# Swapping side chains on a nanobody against a DUF6894 protein

The target is a DUF6894 domain-containing protein from an unclassified Mesorhizobium.

Target sequence: MPKFFFDVSDGGEVYHDARGVILPNEDSAKLRGCEIVTRLVVGTHHPKDESRELLCTIRDMAGRPMMKIRVESGAPVVSEETESPSAEE

Starting nanobody, numbered sequentially along the chain: QVQLVETGGGLVQAGGSLRLSCAASGRIFAISTVAWFRQAPGTEREFVALINWDGGTNYADSVKGRFVISRDNDKNMAYLQMNSLKSEDTAIYYCGAANISLDDYLREEDDYDYWGQGTQVTVSS

The predicted pose of the binder on its target:
């Protein structure tokens, strides 16, 4: 099964995932990323944290970002990454 | 950075109970696995118990049935309830955290990213 890495950005603070998580597929990784940002939002009890931007970046084993998950209006929003066209152009 | 601070250690008679607390900084705690390890003089740091972020737990055989790990994400706290204490439980107890993990097999010291300074537990006979 493939391994995915879940980096979290919380305001200016970045938590790099060096361990990774083995999951069956990309849909499972998306669910996990949504769960991560949801738990961070639910666990927030400081007014300062409530105003801080949250971003979960899911990377594959090659280190390439596959999708980004942020919180909009209290809910996770997924943006799937495509290959950078500038690397080909 | 995550900061962890242990409290609740002390001197207790064999057969007694203590509750250790681990206070964490930052909301990243909500997606961290939290563990207690302990170290007696002249020994290596030994796994005691862990709790992952969705409540799954794992215990060392030596403490099963006597110790209970729990967490309160609203307060950014983890707890270790230690019952039926024995003299061999005497150690410095450390709280550790591994960010972004749901694994209940993180039993090695090197699996953990952050550590507290420790709290002494002394069990007298």
């Amino acid at each position: 099964m493939p391994k995915f890495f879940f980096d979290v950005s919380d305001g200016g603070e970045v938590y790099h995932d060096a361990r990774g998580v083995i999951l069956p597929n990309e849909d499972s990784a998306k669910l996990r990323g949504c769960e991560i940002v949801t738990r961070l939002v639910v666990g927030t009890h400081h007014p300062k944290d409530e105003s801080r931007e949250l971003l979960c970046t899911i990377r594959d084993m090659a280190g390439r970002p596959m999708m980004k998950i942020r919180v909009e209006s209290g809910a996770p929003v997924v943006s799937e990454e495509t290959e950078s066209p500038s690397a080909e152009e | 950075q995550v900061q962890l601070v242990e409290t609740g250690g002390g001197l207790v008679q064999a057969g007694g109970s203590l509750r250790l607390s681990c206070a964490a900084s930052g909301r990243i705690f909500a997606i961290s696995t939290v563990a207690w390890f302990r170290q007696a003089p002249g020994t290596e740091r030994e796994f005691v118990a862990l709790i992952n972020w969705d409540g799954g737990t794992n215990y060392a055989d030596s403490v099963k049935g006597r110790f209970v790990i729990s967490r309160d994400n609203d307060k950014n706290m983890a707890y270790l309830q230690m019952n039926s204490l024995k003299s061999e439980d005497t150690a410095i107890y450390y709280c550790g955290a591994a960010n972004i993990s749901l694994d209940d097999y993180l039993r090695e010291e090197d699996d953990y990213d952050y550590w507290g300074q420790g709290t002494q537990v002394t069990v007298s006979s």

Every structure and effect described here is a prediction, and none comes from a measurement.

## CDR1 and the surface around target D10

Q: What does R27K/D54E do to the nanobody? Its R27, in CDR1, forms a salt bridge with target D10, rests against L40 and L54, and hydrogen bonds to T44 and the backbone of D49 and R52. Binder D54, in CDR2, grazes target R39.

A: This mutant is expected to be a weaker binder, so the starting design remains the parent sequence, the best so far. No reliable pose emerges to show why.

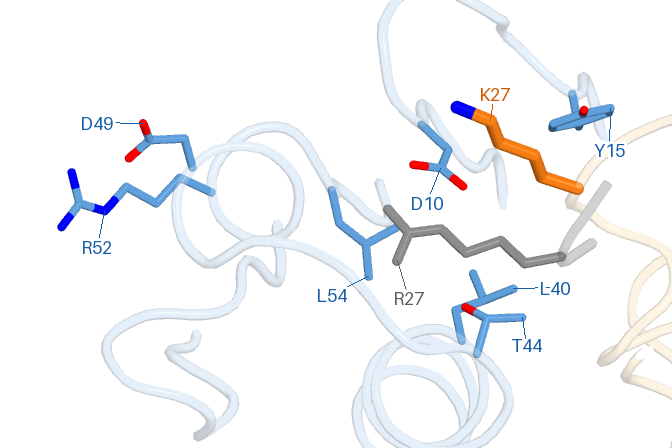
R27K near target D10, T44 and R52, with the old side chain gray, the new one orange and target residues blue. Dashes in these pictures mark polar contacts in a single prediction; a bond that most other predictions lack is treated as absent in the text.

Q: What about R27K/A98V, which pairs the same swap beside target D10 with one in CDR3, where A98 brushes target R19?

A: The predicted effect is negative. V98 settles against target R19, but K27 makes only faint contacts and binder I28 leaves target V8. Lysine probably cannot sustain the spread of hydrogen bonds that arginine makes in this pose.

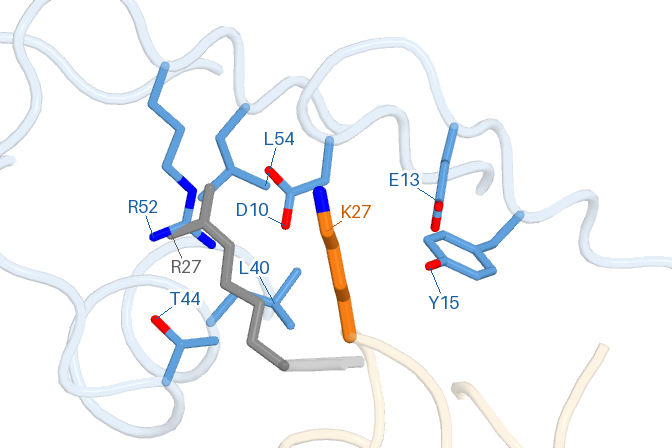
R27K with target D10, E13, L40 and T44.

Q: How does R27K/N99L fare? Alongside R27 and its polar network, it changes CDR3's N99, which lightly touches target Y15 and R19.

A: A weaker binder is expected. L99 gains packing and a backbone hydrogen bond with target Y15, while K27 only leans on target T44. Losing the arginine's network seems to outweigh the gains.

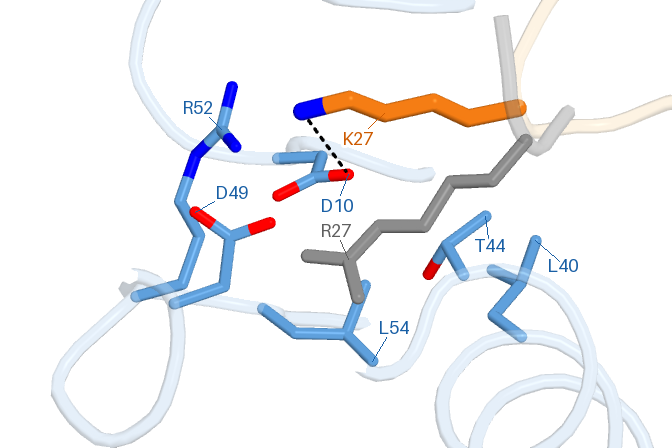
R27K among target D10, T44, D49 and R52.

Q: What happens with R27T/I100L? R27 holds target D10, and I100 in CDR3 sits against target F6, V8, Y15 and D17.

A: The predicted effect is strongly negative, and the complex cannot be modelled with confidence. Threonine lacks arginine's reach and charge, and leucine branches differently from isoleucine, so either swap could be responsible.

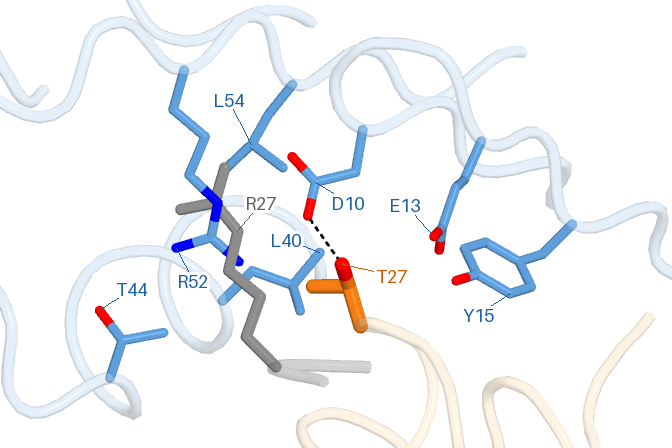
R27T beside target D10, L40, T44 and L54.

## Target R19 and the helix

Q: Does D113K/Y114M matter? These CDR3 residues only skim target R19 and Y15, respectively.

A: The mutant is expected to be a weaker binder. It has no dependable pose, so repulsion between the new lysine and target R19 is only a guess.

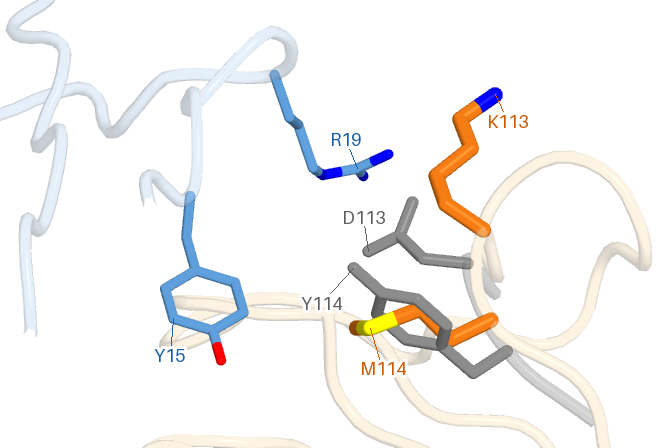
D113K/Y114M with target Y15 and R19.

Q: What comes of I31T/L102D? Binder I31 lies against I36, R39 and L40 on the target helix, and binder L102 against target R32.

A: Predicted binding is about the same, and the parent sequence stays. T31 keeps target I36 and L40, while D102 forms a salt bridge with target R32. The new charge pairing may offset lost hydrophobic contact.

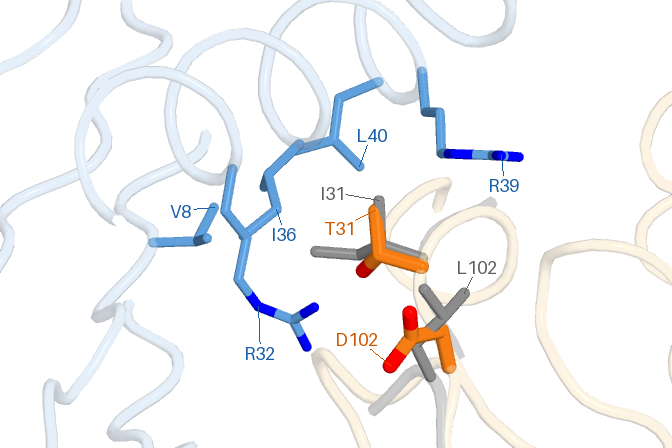
I31T/L102D with target R32, I36, R39 and L40.

## CDR1 and the target strands

Q: How does I28F/A98V turn out? In CDR1, I28 contacts target V8 and Y15, while binder A98 hardly reaches target R19.

A: The predicted effect is positive, and this becomes the parent sequence. F28 spreads across target V8, D10, E13, V14, Y15 and L40, and V98 meets target R19. Binder R27 leaves target L40 and L54 and adds a salt bridge to E13. The broad ring plausibly covers the strands better, though the two swaps share the credit.

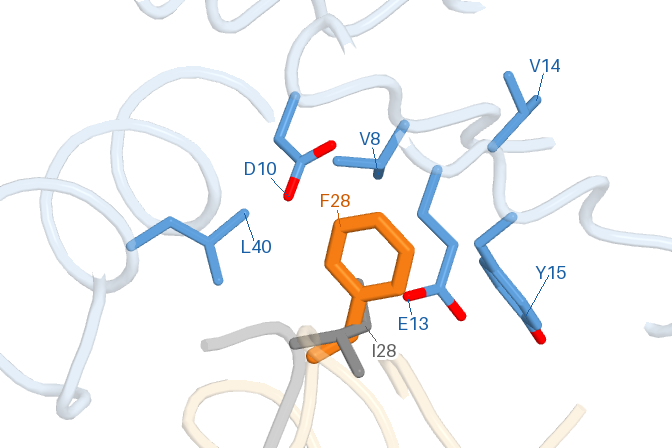
I28F with target V8, D10, E13, V14, Y15 and L40.

Q: What does F28T/S101D do? F28 covers that patch of strands, and binder S101 glances off target R19.

A: A much weaker binder is expected. T28 retains only target Y15, and D101 just brushes target V21. Threonine is probably too small to replace the ring.

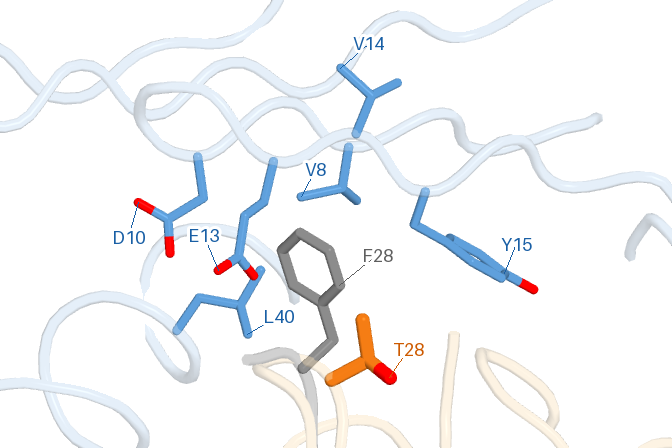
F28T facing target V8, E13, Y15 and L40.

Q: What is the effect of R27K/D54E on this parent sequence? R27 now forms salt bridges with target D10 and E13, and D54 still grazes target R39.

A: The mutant is expected to be a stronger binder, and both swaps carry forward. K27 lies along target D10 and E13, with backbone-mediated hydrogen bonds to each. The contacts explain this only partly, since K27 nears target R52 and E54 nears target E35, both like charges. The same swaps hurt earlier, so I28F/A98V seems to have changed what position 27 needs.

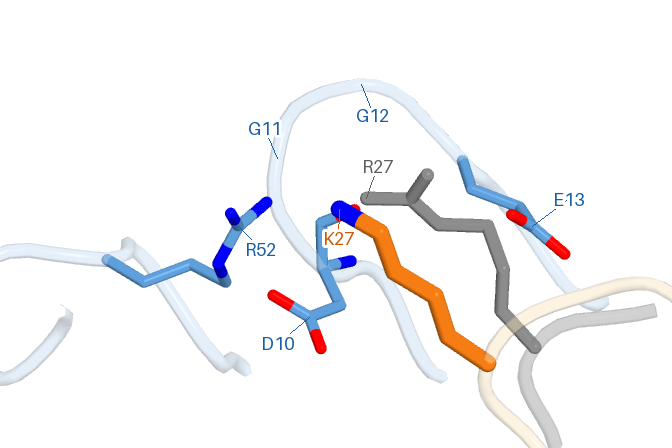
R27K beside target D10, G11, G12, E13 and R52.

Q: And F28N/I31V? F28 spans target V8, S9, D10, E13, V14, Y15 and L40, while I31 meets target I36, R39 and L40.

A: The predicted effect is strongly negative, with no trustworthy pose. Trading a large hydrophobic ring for a small amide is a likely cause, though trimming I31 may contribute.

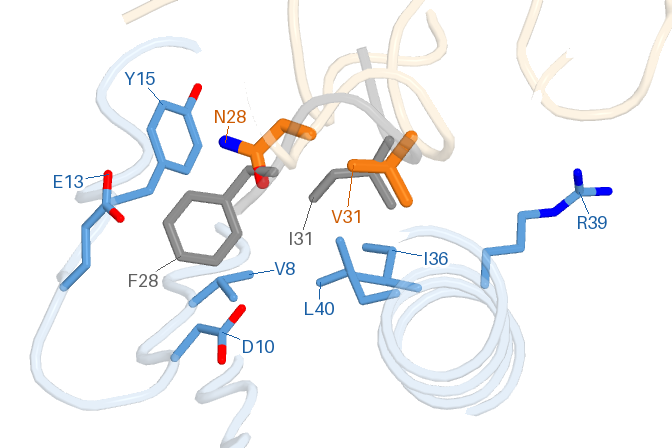
F28N/I31V with target V8, Y15, I36 and L40.

Q: How does F28Y/L102R compare? It alters the ring on the target strands and the leucine resting on target R32.

A: Expected binding is weaker. Y28 keeps much of the packing and hydrogen bonds to the backbone of target D10 and E13. R102 pairs with target E35 but sits close to R32. That repulsion, or the cost of burying a hydroxyl, may outweigh the new bonds.

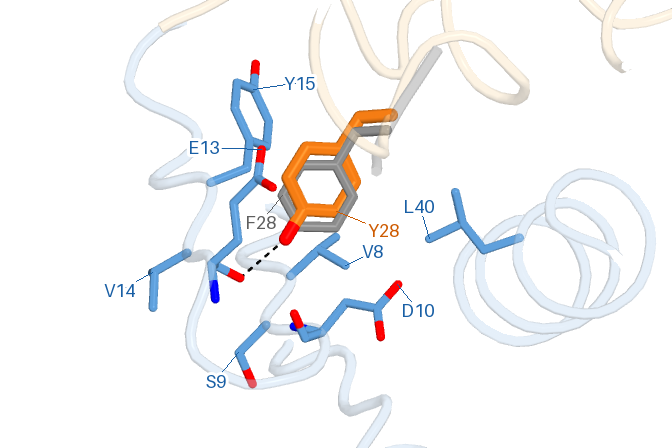
F28Y with target V8, D10, E13 and Y15.

Q: What follows from F28I/N99V? F28 reaches from target V8 to Y15, and binder N99 now rests on that same tyrosine.

A: The predicted effect is negative. Both new residues pack against target Y15 alone, suggesting that hydrophobicity at position 28 is not enough without the ring's breadth.

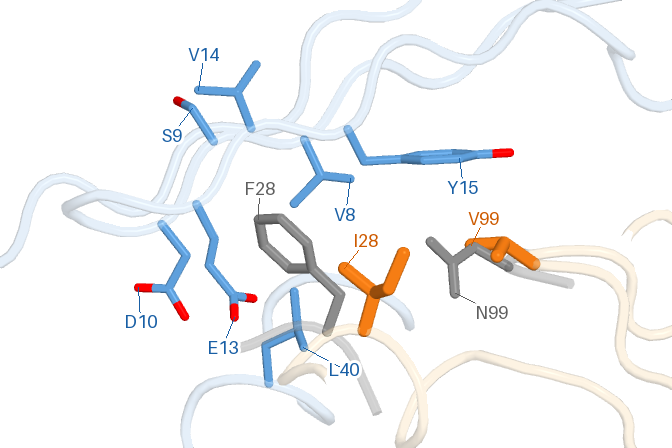
F28I/N99V near target V8, E13, Y15 and L40.

## CDR3 around target Y15, R19 and R32

Q: What does D113E/Y114S change? In the parent sequence, D113 has a salt bridge with target R19, and Y114 skims target Y15.

A: The predicted effect is neutral, and neither swap is kept. E113 trades the salt bridge for packing and a hydrogen bond with target Y15, near the like-charged D17. S114 makes no lasting contact. Gains and losses may cancel.

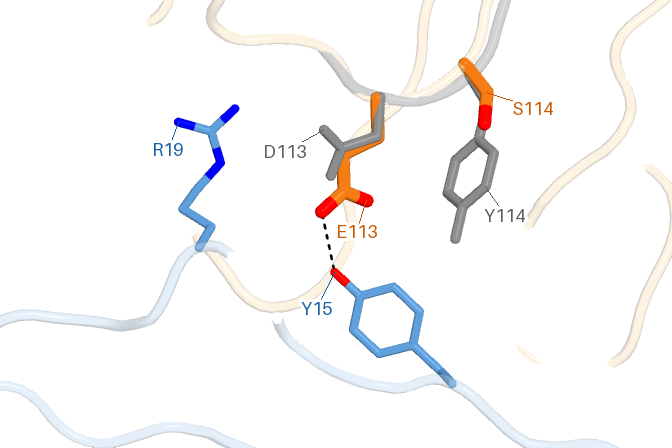
D113E/Y114S with target Y15 and R19.

Q: How about L102F/Y112W? L102 leans on target R32, and Y112 has a faint contact with target R19.

A: This is expected to be a weaker binder. F102 keeps target R32 and adds V21, while W112 stays marginal, so the contacts do not explain the decline.

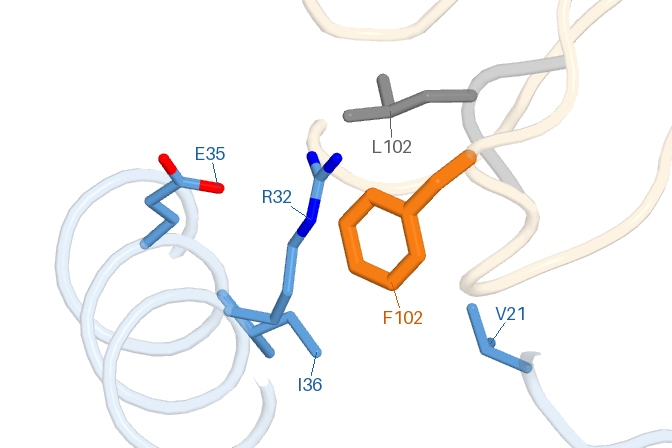
L102F among target V21, R32, E35 and I36.

Q: Where does F28T/N99P lead? Both original residues touch target Y15, and F28 also covers the surrounding strands.

A: Predicted binding is far weaker. T28 and P99 contact only target Y15. As with the earlier F28T mutant, lost ring packing is the probable cause, and proline may also distort CDR3.

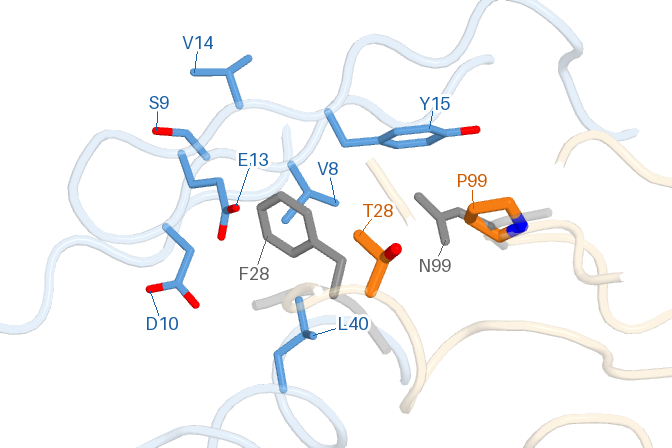
F28T/N99P with target V8, E13, Y15 and L40.

Q: What results from N99L/E108G? N99 sits against target Y15, while E108 has no stable contact with the target.

A: A stronger binder is expected, and it becomes the parent sequence. L99 stays on target Y15 as binder I100 lets go of it, and G108 remains out of steady contact. Leucine may suit the aromatic surface better, or glycine may relax the loop. N99L appeared earlier in a losing mutant and is never tested alone.

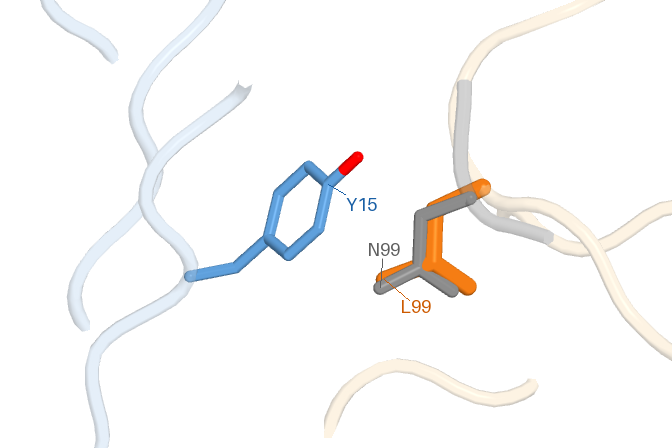
N99L beside target Y15.

Q: What does Y105G/E109D do, given that neither CDR3 residue consistently touches the target?

A: Predicted binding is essentially unchanged, so the parent sequence stands. The replacements make no steady contact either, which probably explains the tolerance.

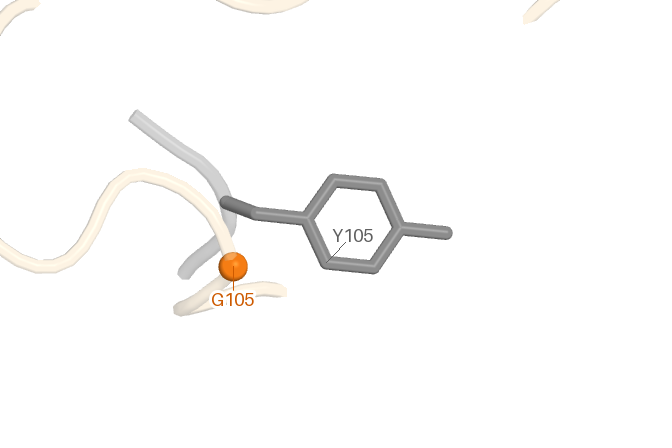
Y105G, with no target residue close enough to be drawn.

## Where the helix meets the strands

Q: How does I31R/Y114W perform? I31 rests on target I36 and L40, and Y114 grazes target Y15.

A: The mutant is expected to be a much weaker binder, and its pose is uncertain. Arginine would bring a long, charged side chain to a hydrophobic spot beside target R39, although the bulky tryptophan could also interfere.

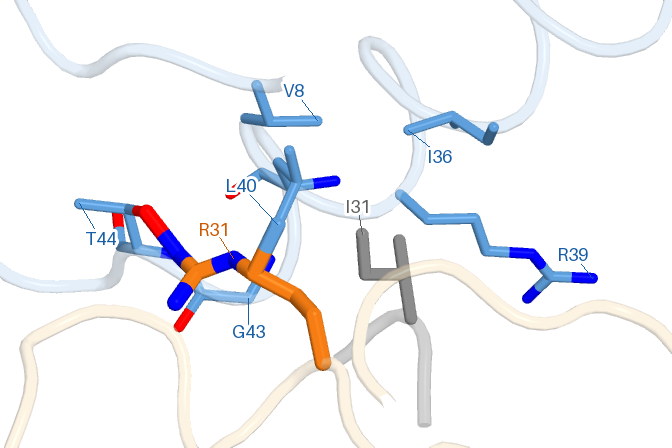
I31R facing target I36, R39 and L40.

Q: What happens with F28Y/S101R? F28 covers the target strands and L40, while S101 now brushes target R32.

A: The predicted effect is negative. Y28 hydrogen bonds to the backbone of target E13, but binder K27 loses its own bond to that residue, and R101 approaches target R19. Both F28Y mutants also put an arginine near a target arginine, so tyrosine cannot take the blame alone.

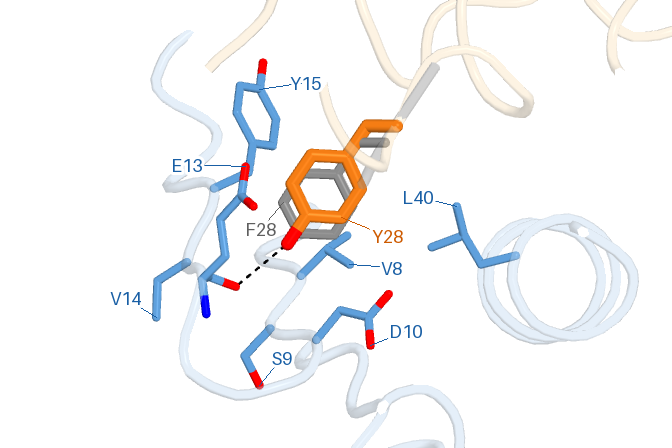
F28Y near target D10, E13, Y15 and L40.

## The whole interface

The best design carries R27K/I28F/D54E/A98V/N99L/E108G. It is expected to be a much stronger binder than the starting nanobody, and its interface is modelled with moderate confidence.

Final sequence: QVQLVETGGGLVQAGGSLRLSCAASGKFFAISTVAWFRQAPGTEREFVALINWEGGTNYADSVKGRFVISRDNDKNMAYLQMNSLKSEDTAIYYCGAVLISLDDYLRGEDDYDYWGQGTQVTVSS

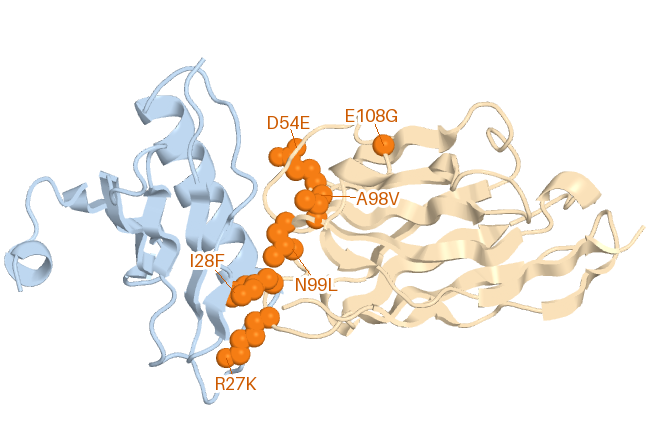
The final complex, with the target pale blue, the binder pale orange and side chains that differ from the start as orange spheres.

The predictions favor phenylalanine at binder position 28, spanning the target strands from V8 to Y15 and reaching L40. Every mutant that replaces it does worse, most sharply with small polar residues, though each includes a second swap. Position 27 suits a positive side chain near target D10: arginine in the starting design, and lysine, paired with E54, once F28 and V98 are present.

Hydrophobic side chains carry much of the rest. On the helix, binder I31 meets target I36 and L40, and binder W53 meets target R32 and I36. In CDR3, V98 rests on target R19, L99 on target Y15, and I100 on target F6, V21 and I36. Binder D113 adds a salt bridge to target R19, and binder D110 a backbone hydrogen bond. Positions 105, 108 and 109 make no steady contact and tolerate the swaps tried.

The predictions argue against shrinking position 28, and against adding positive charge near target R19, R32 or R39, a feature of several losing mutants. They also favor retesting a rejected swap after its neighbours change, because its predicted effect can reverse.